Biochemist: What is the target, and where does the binder sit?

Structural biologist: It is an OsmC family protein from Streptomyces. The binder, a nanobody, is modelled against a helical surface where arginines and histidines border a small nonpolar patch. All structures and outcomes here are computed, and none has been measured.

Biochemist: These are the sequences, numbered sequentially along each chain rather than by an antibody scheme.

Target: MELFIASVASCTAHYAGRYLDRHGLSRDGLTVRADFRMADDRPARVASLSMTVHAPSLPAERLTALRAVVSHCTVSNTLADAPDMRVHVRREPDSAETPQAVEHGRVDAG

Starting nanobody: QVQLVESGGGLVQVGGSLRLSCVVSGSVSIMLEMGWYRQAPGKRREMVADIVINGHAFYAGSVKGRFTISRDNAKKTSYLQMNNVKPEDTGVYYCRLDDEGDYWGQGTQVTVSS

Here is the predicted structure of the unmutated complex.
Amino acid sequence: MELFIASVASCTAHYAGRYLDRHGLSRDGLTVRADFRMADDRPARVASLSMTVHAPSLPAERLTALRAVVSHCTVSNTLADAPDMRVHVRREPDSAETPQAVEHGRVDAG
Amino acid sequence: QVQLVESGGGLVQVGGSLRLSCVVSGSVSIMLEMGWYRQAPGKRREMVADIVINGHAFYAGSVKGRFTISRDNAKKTSYLQMNNVKPEDTGVYYCRLDDEGDYWGQGTQVTVSS
């Protein structure tokens, strides 16, 4: 759970920072806070997630623009249109050669 | 690779109108922000207008009420409608794109004649 929430907050912060940089604004005081609530029913899942961005350098006229930019971060887009998820469980290792595709990510957990 | 190509520049008389276009080619994600900047000889490049993915537009004070930025996401294009142009609008106009990176076009010349 904490890793999931942290990934959304980190993505939000990354996009907020890039927006500030692009417009020549300081990142000083930029913070992101995540608040969440679990669903009351089954299955167990996050029911709500609220991201609060504090950007002291942002002019008031750009508030709506920053909100739009951070709402379209990669993690937020992924949550809005869930990926096709598959799990493969094997008892035997793969063959001797394991190819890696440039456009496809692979993360081995050890 | 992402490329931006500006077009529509040229000579225009004071008080006239001109429409600039910026076509984005290559593999883009969502084009978070598109903008127009300009640079007059001997001056720094300045923001003219920008528009974010949700359609909110922002303008430099010197062009507010005269210029309109818009975007057509299906055509991967932004437009700058320049109305009631003034001599101080003369310069090279550059398109800018934020799409998982910061990209600039090569510029198109606008010259306002009296």
């Amino acid at each position: 759970m904490e890793l999931f929430i942290a990934s959304v907050a980190s993505c939000t912060a990354h996009y907020a920072g890039r927006y500030l940089d692009r417009h020549g604004l300081s990142r000083d005081g930029l913070t992101v806070r995540a608040d969440f609530r679990m669903a009351d029913d089954r299955p167990a899942r996050v029911a709500s997630l609220s991201m609060t961005v504090h950007a002291p350098s942002l002019p008031a006229e750009r508030l709506t623009a920053l909100r739009a930019v951070v709402s379209h971060c990669t993690v937020s887009n992924t949550l809005a249109d869930a990926p096709d998820m598959r799990v493969h469980v094997r008892r035997e290792p793969d063959s001797a050669e394991t190819p890696q595709a440039v456009e496809h990510g692979r993360v081995d957990a050890g | 690779q992402v490329q931006l190509v500006e077009s529509g520049g040229g000579l225009v008389q004071v008080g006239g109108s001109l429409r600039l276009s910026c076509v984005v080619s290559g593999s883009v994600s969502i084009m978070l922000e598109m903008g127009w900047y300009r640079q007059a000889p001997g001056k720094r490049r300045e923001m003219v207008a920008d528009i974010v993915i949700n359609g909110h537009a922002f303008y430099a004070g010197s062009v507010k009420g005269r210029f309109t930025i818009s975007r057509d996401n299906a055509k991967k294009t932004s437009y700058l409608q320049m109305n009631n142009v003034k001599p101080e609008d003369t310069g090279v106009y550059y398109c800018r794109l934020d799409d998982e990176g910061d990209y600039w076009g090569q510029g198109t010349q606008v010259t306002v004649s009296s």

What do E33Y and I53M do to this parent sequence?

Structural biologist: The binder's Glu33, in CDR1, forms a salt bridge with target Arg22 and a hydrogen bond with His23. Its Ile53, in CDR2, rests against target His72. Predicted affinity decreases sharply, and no reliable binding arrangement emerges. Losing the charge pair is a plausible cause, though methionine may contribute.

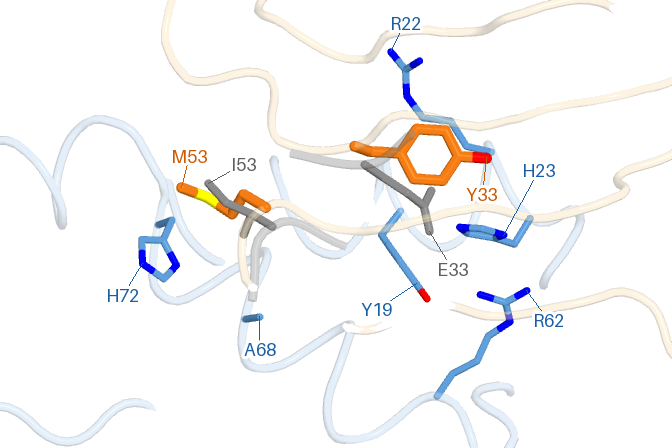
E33Y and I53M near target Arg22, His23 and His72, with old side chains gray, new ones orange and target residues blue. In every panel, a dashed line is a polar contact in that particular model; the description keeps to bonds found in a majority of the models.

Biochemist: What about E33D, N54Y and F58G?

Structural biologist: Besides Glu33, these alter two CDR2 residues: Asn54 touches target Ala68, and Phe58 covers target Glu61, Arg62 and Ala65. There is a large decrease in predicted affinity, with the binder's placement uncertain. Aspartate keeps the charge but may lack the reach, while the other changes redistribute considerable bulk.

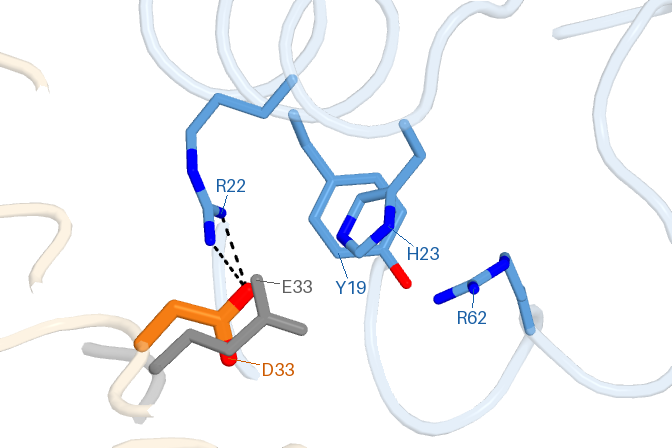
E33D beside target Tyr19, Arg22, His23 and Arg62.

Biochemist: And two glutamines, E33Q and I53Q?

Structural biologist: They replace the acid facing target Arg22 and the nonpolar contact with His72. Predicted affinity decreases steeply, leaving no trustworthy complex. Glutamine has glutamate's length without its charge, which suggests the charge matters, although position 53 also becomes polar.

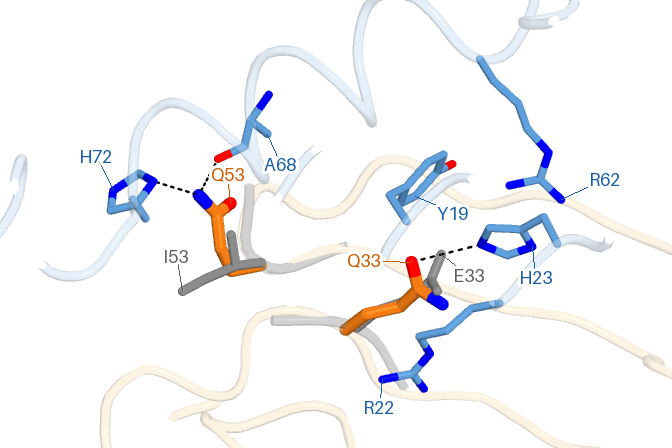
E33Q and I53Q with target Arg22, His23 and His72.

Biochemist: How do the smaller side chains of I53A and N54S fare?

Structural biologist: The original pair lies against target His72 and Ala68. Predicted affinity decreases, and the new contacts cannot be assigned with confidence. Trimming both neighbours probably leaves CDR2 too little surface against that helix.

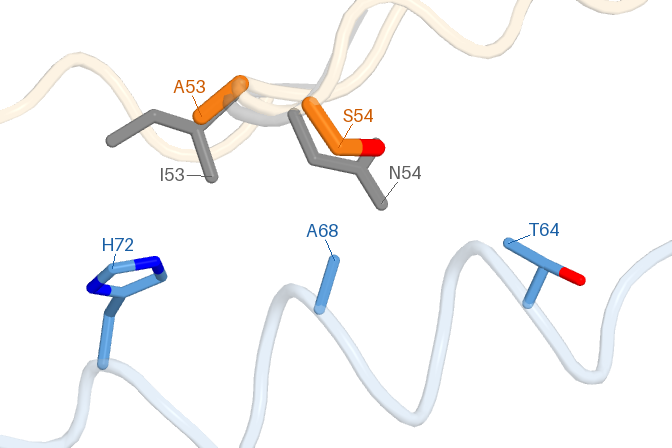
I53A and N54S near target Thr64, Ala68 and His72.

Biochemist: What happens with L32W and N54W?

Structural biologist: Leu32, in CDR1, touches target Tyr15 and His72, while Asn54 meets Ala68. This design brings a large decrease in predicted affinity and has no settled position on the target. Two tryptophans may be more than the space can hold.

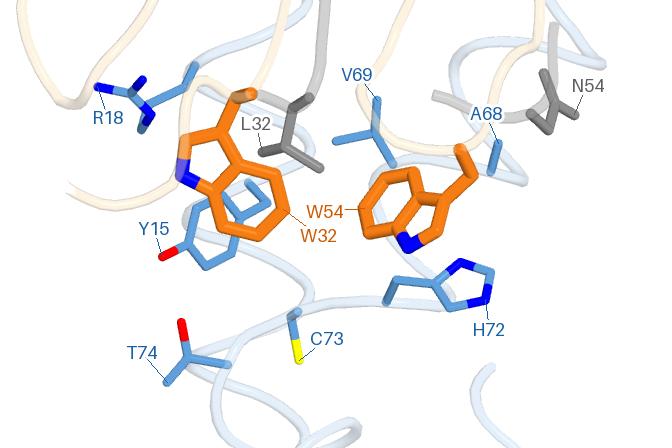
L32W and N54W among target Tyr15, Ala68, Val69 and His72.

Biochemist: And I30Y, I53S and N54M?

Structural biologist: Ile30, in CDR1, and Ile53 both lean on target His72, with Asn54 nearby on Ala68. Predicted affinity decreases greatly. Without a dependable model of the complex, I can only infer that enlarging one partner of His72 while shrinking another spoils the fit.

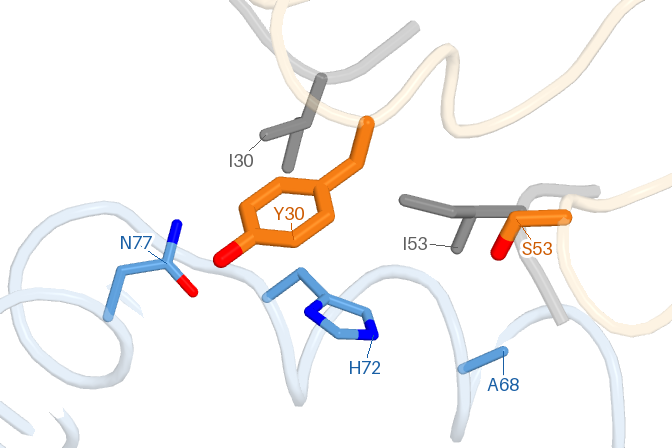
I30Y and I53S near target Ala68, His72 and Asn77.

Biochemist: What does F58G do when paired with D98M?

Structural biologist: Phe58 spans target Glu61, Arg62 and Ala65, and Asp98, in CDR3, forms salt bridges with target Arg18 and Arg22. Predicted affinity is about unchanged, so the parent sequence stays. Gly58 makes no lasting contact, Met98 lies against Arg22, and binder Arg96 and Glu100 lose hydrogen bonds. In possible compensation, binder Glu33 gains contact with Tyr19, and binder His56 with Ala65 and the Glu61 backbone. Neither the ring nor the acid appears indispensable.

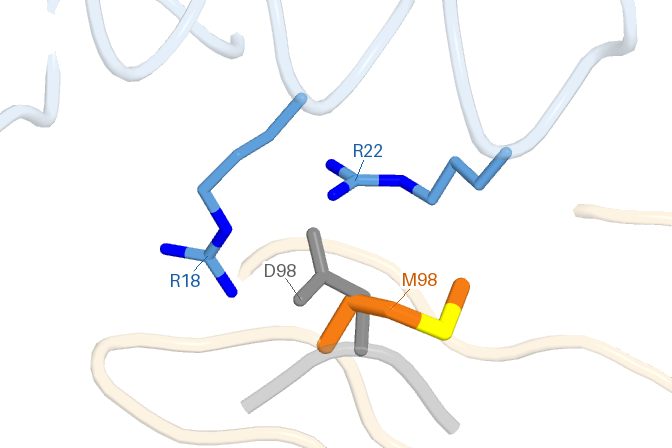
D98M beside target Arg18 and Arg22.

Biochemist: How about I53V with G101S?

Structural biologist: Ile53 contacts target His72, while Gly101, in CDR3, only grazes target Arg18. Predicted affinity holds roughly steady, and neither change is kept. Val53 touches both Ala68 and His72, and Ser101 remains peripheral. A smaller branched side chain seems adequate at 53.

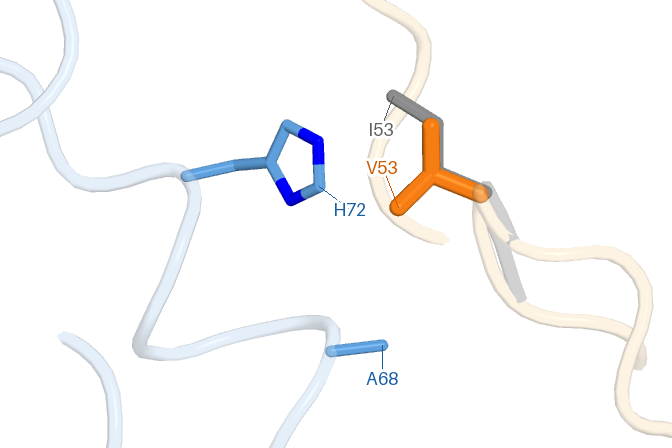
I53V with target Ala68 and His72.

Biochemist: And D50S with G101A?

Structural biologist: Asp50, in CDR2, sits against target His23 and forms a salt bridge with Arg62, while Gly101 skims Arg18. There is little difference in predicted affinity, and the parent sequence stands. Ser50 merely brushes His23, as Ala101 does Arg18. The lost bridge may be worth little, since pairing charges also costs them favorable contact with water.

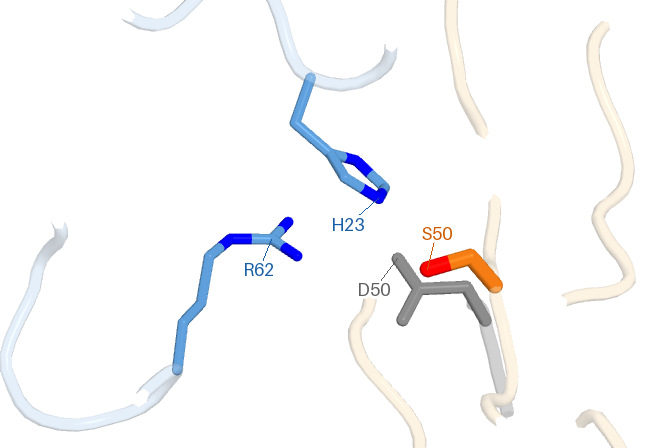
D50S near target His23 and Arg62.

Biochemist: What comes of I30V, D50N and R96H?

Structural biologist: Ile30 touches target His72, and Asp50 pairs with Arg62. Arg96, in CDR3, lies along target Arg22 and hydrogen-bonds to its backbone. Predicted affinity decreases. Val30 hardly reaches His72 or Asn77; Asn50 keeps His23 but loses the bridge; His96 keeps Arg22 but loses the backbone bond. Those losses apparently outweigh new links from binder Glu100 to Thr74 and binder Asp102 to Arg22.

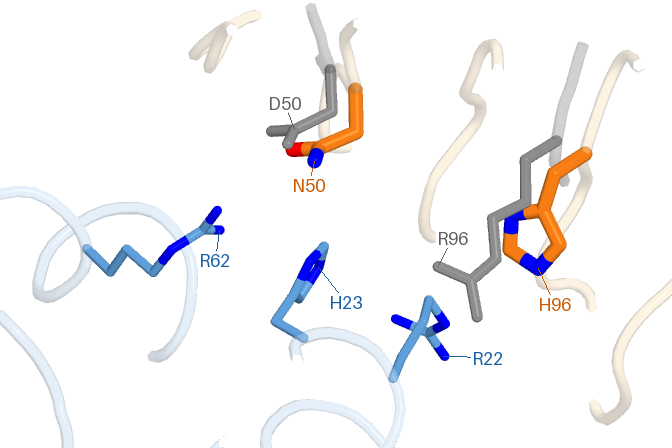
D50N and R96H with target Arg22, His23 and Arg62.

Biochemist: What about I30N and L32V?

Structural biologist: Both old residues touch target His72, and Leu32 also meets Tyr15. Predicted affinity increases, and this becomes the parent sequence. Asn30 hydrogen-bonds to target Tyr15, Asn77 and the His72 backbone, while Val32 nestles against Tyr15 and Val69. Binder Glu33, Val52 and Glu100 gain contacts with Tyr19, Val69 and Thr74, respectively. The amide plausibly satisfies polar groups that isoleucine cannot, but the two changes cannot be credited separately.

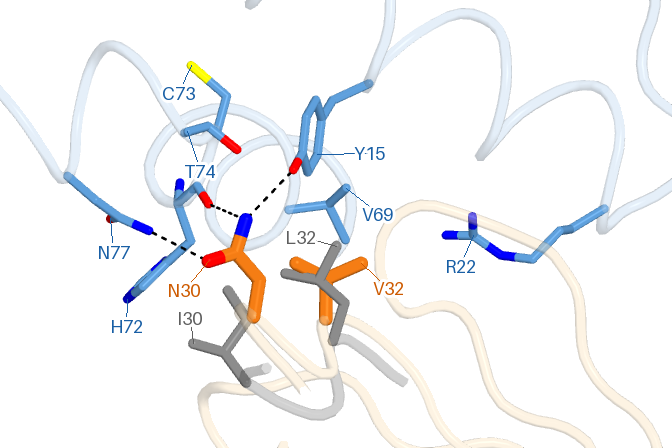
I30N and L32V among target Tyr15, Val69, His72 and Asn77.

Biochemist: From there, what do V32D and V52M do?

Structural biologist: Val32 touches target Tyr15 and Val69, and Val52, in CDR2, touches Ala65 and Val69. Predicted affinity decreases sharply, with no convincing docked structure. Burying a charge in this nonpolar patch is probably costly, and methionine may crowd it.

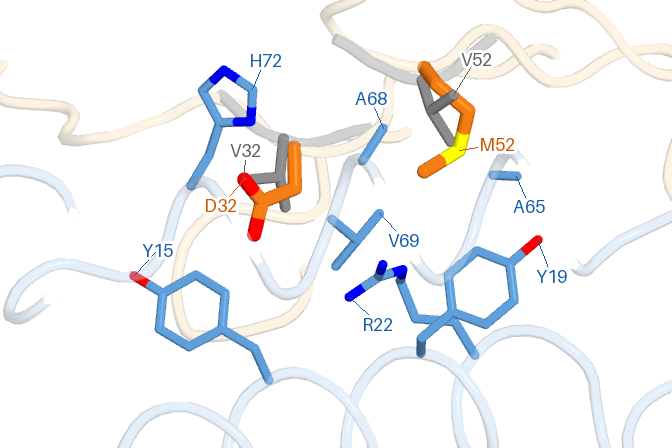
V32D and V52M, overlaid on the parent's pose, near target Tyr15, Ala65 and Val69.

Biochemist: And E33Q with V52P?

Structural biologist: Glu33 now contacts target Tyr19 as well as Arg22 and His23, and Val52 covers Ala65 and Val69. The decrease in predicted affinity is large, and the interface is unresolved. Glutamine again removes the charge, while proline could distort the CDR2 backbone.

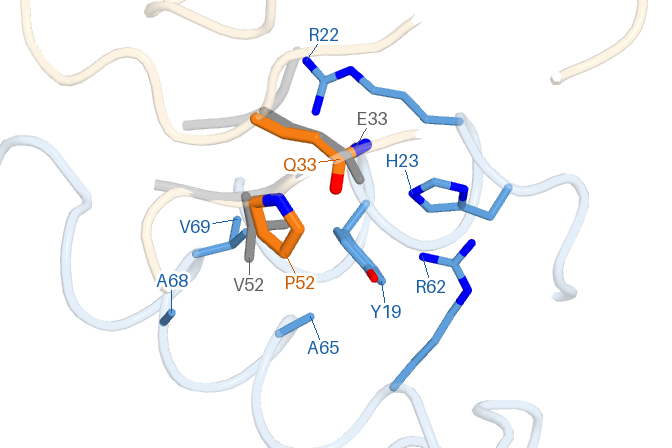
E33Q and V52P with target Arg22, His23, Ala65 and Val69.

Biochemist: How does the design with N30E, H56N and D98T fare?

Structural biologist: Asn30 bonds to target Tyr15, Asn77 and His72; His56, in CDR2, skims Glu61, Thr64 and Ala65; Asp98 bridges Arg18 and Arg22. Predicted affinity decreases greatly. Glu30 touches His72 but retains only the hydrogen bond to Asn77, Asn56 stays marginal, and Thr98 hydrogen-bonds to Arg22. Binder Val32 and Glu33 lose some packing, although Glu100 and Asp102 gain links to the arginines. Since an earlier design tolerates losing Asp98, I suspect the disturbed CDR1 contacts.

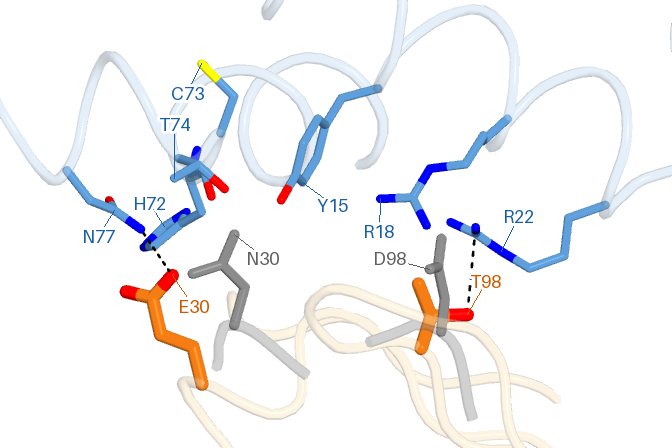
N30E and D98T near target Tyr15, Arg18, Arg22, His72 and Asn77.

Biochemist: What of N30S and D98K?

Structural biologist: These replace the same hydrogen-bonding amide and arginine-pairing acid. Predicted affinity decreases steeply, and the binder cannot be placed reliably. Lysine is likely repelled by target Arg18 and Arg22, and serine may be too short to link asparagine's partners.

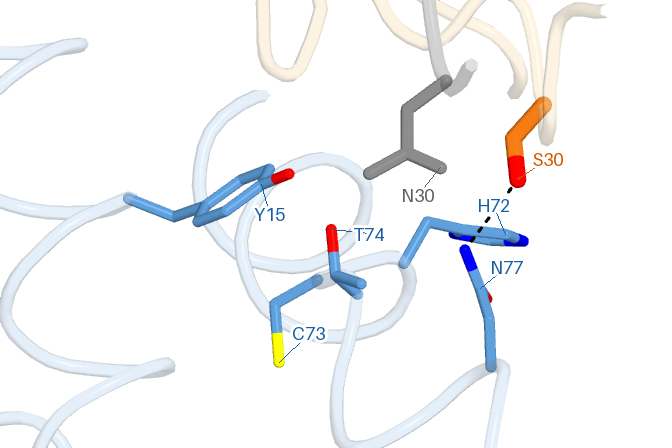
N30S beside target Tyr15, His72 and Asn77.

Biochemist: And F58V, D98Y and D102L?

Structural biologist: Phe58 rests on target Glu61 and Arg62, Asp98 pairs with Arg18 and Arg22, and Asp102, in CDR3, has no consistent partner. An increase in predicted affinity makes this the parent sequence. Val58 retains Arg62, Tyr98 lies against Arg18 and Arg22, and Leu102 reaches Arg22. Arginine's flat head and hydrocarbon stem suit aromatic and aliphatic neighbours, which may explain the combined gain. It comes despite binder Arg96 sitting close to the like charge of Arg22, Asn30 losing its His72 bond, Val32 losing Tyr15 and Glu33 losing Tyr19.

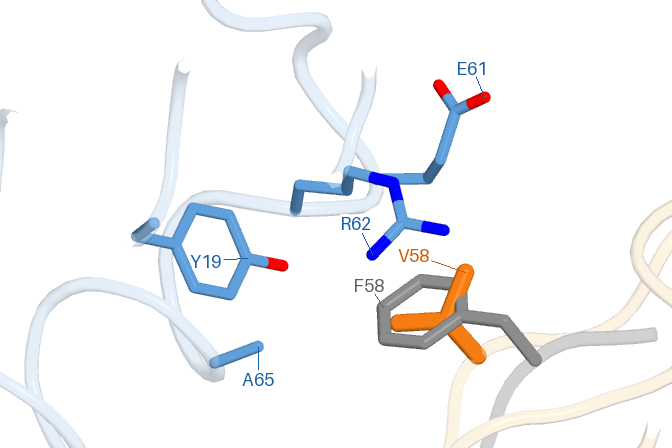
F58V with target Glu61, Arg62 and Ala65.

Biochemist: What happens with V32L and H56F?

Structural biologist: Here Val32 touches only target Val69, and His56 lies against Thr64 and Ala65. Predicted affinity increases, and both changes enter the parent sequence. The restored leucine spans Tyr15 and Val69, while Phe56 keeps histidine's partners. Longer reach at 32, a less polar ring at 56, or both could be responsible.

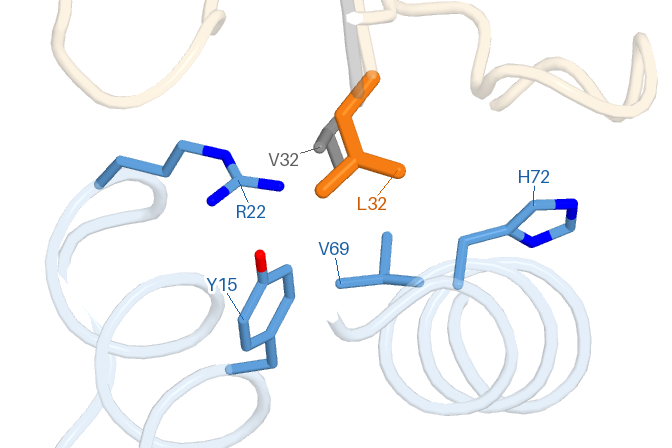
V32L among target Tyr15, Val69 and His72.

Biochemist: How about E33K and I53F?

Structural biologist: Glu33 still holds target Arg22 and His23, and Ile53 touches His72. Predicted affinity decreases sharply, with no credible complex. Reversing the charge probably turns attraction into repulsion, and phenylalanine may be too bulky.

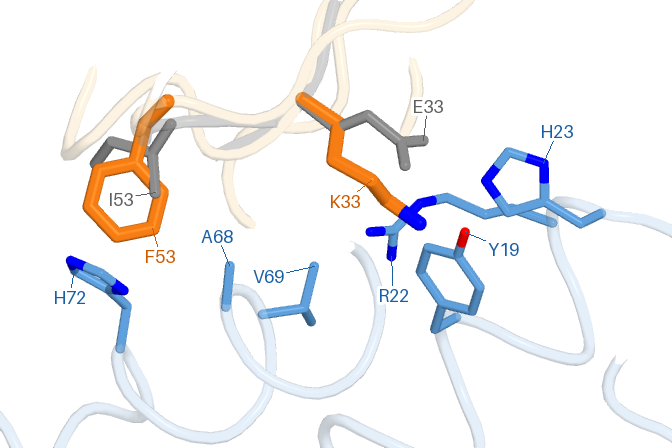
E33K and I53F, overlaid on the parent's pose, near target Arg22, His23 and His72.

Biochemist: And E33L with Y98K?

Structural biologist: Both old residues engage target Arg22, Glu33 through charge and Tyr98 through packing. A large decrease in predicted affinity follows, and the binding geometry is uncertain. Removing an acid while adding a base likely leaves too much positive charge together.

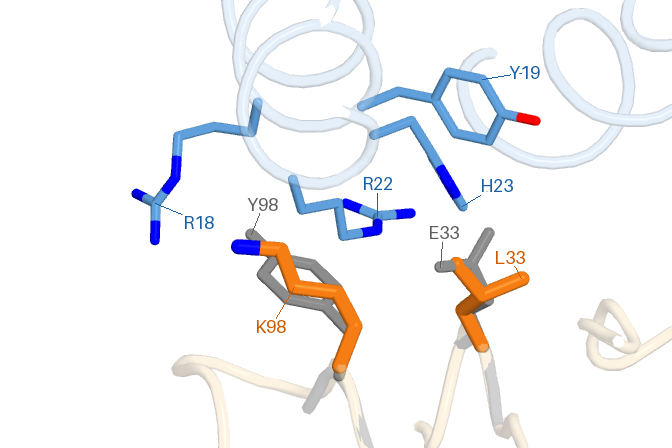
E33L and Y98K, overlaid on the parent's pose, near target Arg18, Arg22 and His23.

Biochemist: Which design is best overall?

Structural biologist: The one carrying I30N, H56F, F58V, D98Y and D102L, with position 32 back to leucine. Its predicted affinity increases greatly over the start, and its interface is modelled with confidence.

Final nanobody: QVQLVESGGGLVQVGGSLRLSCVVSGSVSNMLEMGWYRQAPGKRREMVADIVINGFAVYAGSVKGRFTISRDNAKKTSYLQMNNVKPEDTGVYYCRLYDEGLYWGQGTQVTVSS

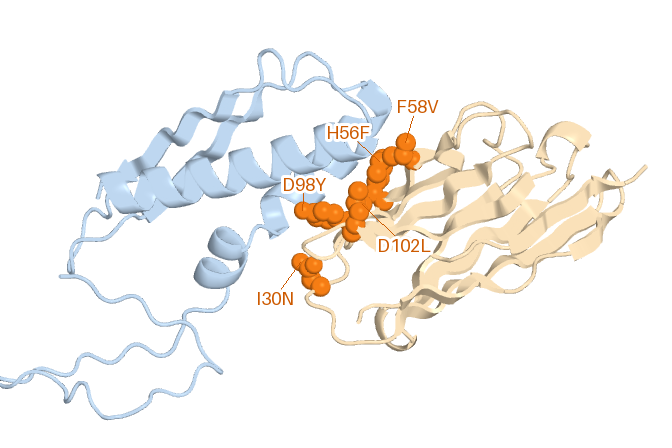
The final complex, with the target pale blue, the binder pale orange and side chains that differ from the start as orange spheres.

Biochemist: So what does this target want from a binder?

Structural biologist: The predictions favor surrounding target Arg22. Binder Glu33 supplies the opposite charge and a hydrogen bond to His23, Arg96 holds the Arg22 backbone, and Tyr98 and Leu102 provide packing. Every design replacing Glu33 loses much predicted affinity, although none changes it alone.

Along the target helix from Glu61 to His72, they favor mostly nonpolar binder residues: Leu32 and Val52 against Val69, isoleucine or valine at 53 against His72, and Phe56 over Thr64 and Ala65, with compact Asn54 at Ala68. Asparagine at 30 accompanies a predicted gain, though its hydrogen bonds are not among the final model's main contacts. Positions 50, 58 and 101 seem more forgiving.

The predictions argue against lysine at 33 or 98, a charge at 32, and paired changes that greatly enlarge or shrink the side chains facing target Ala68 and His72.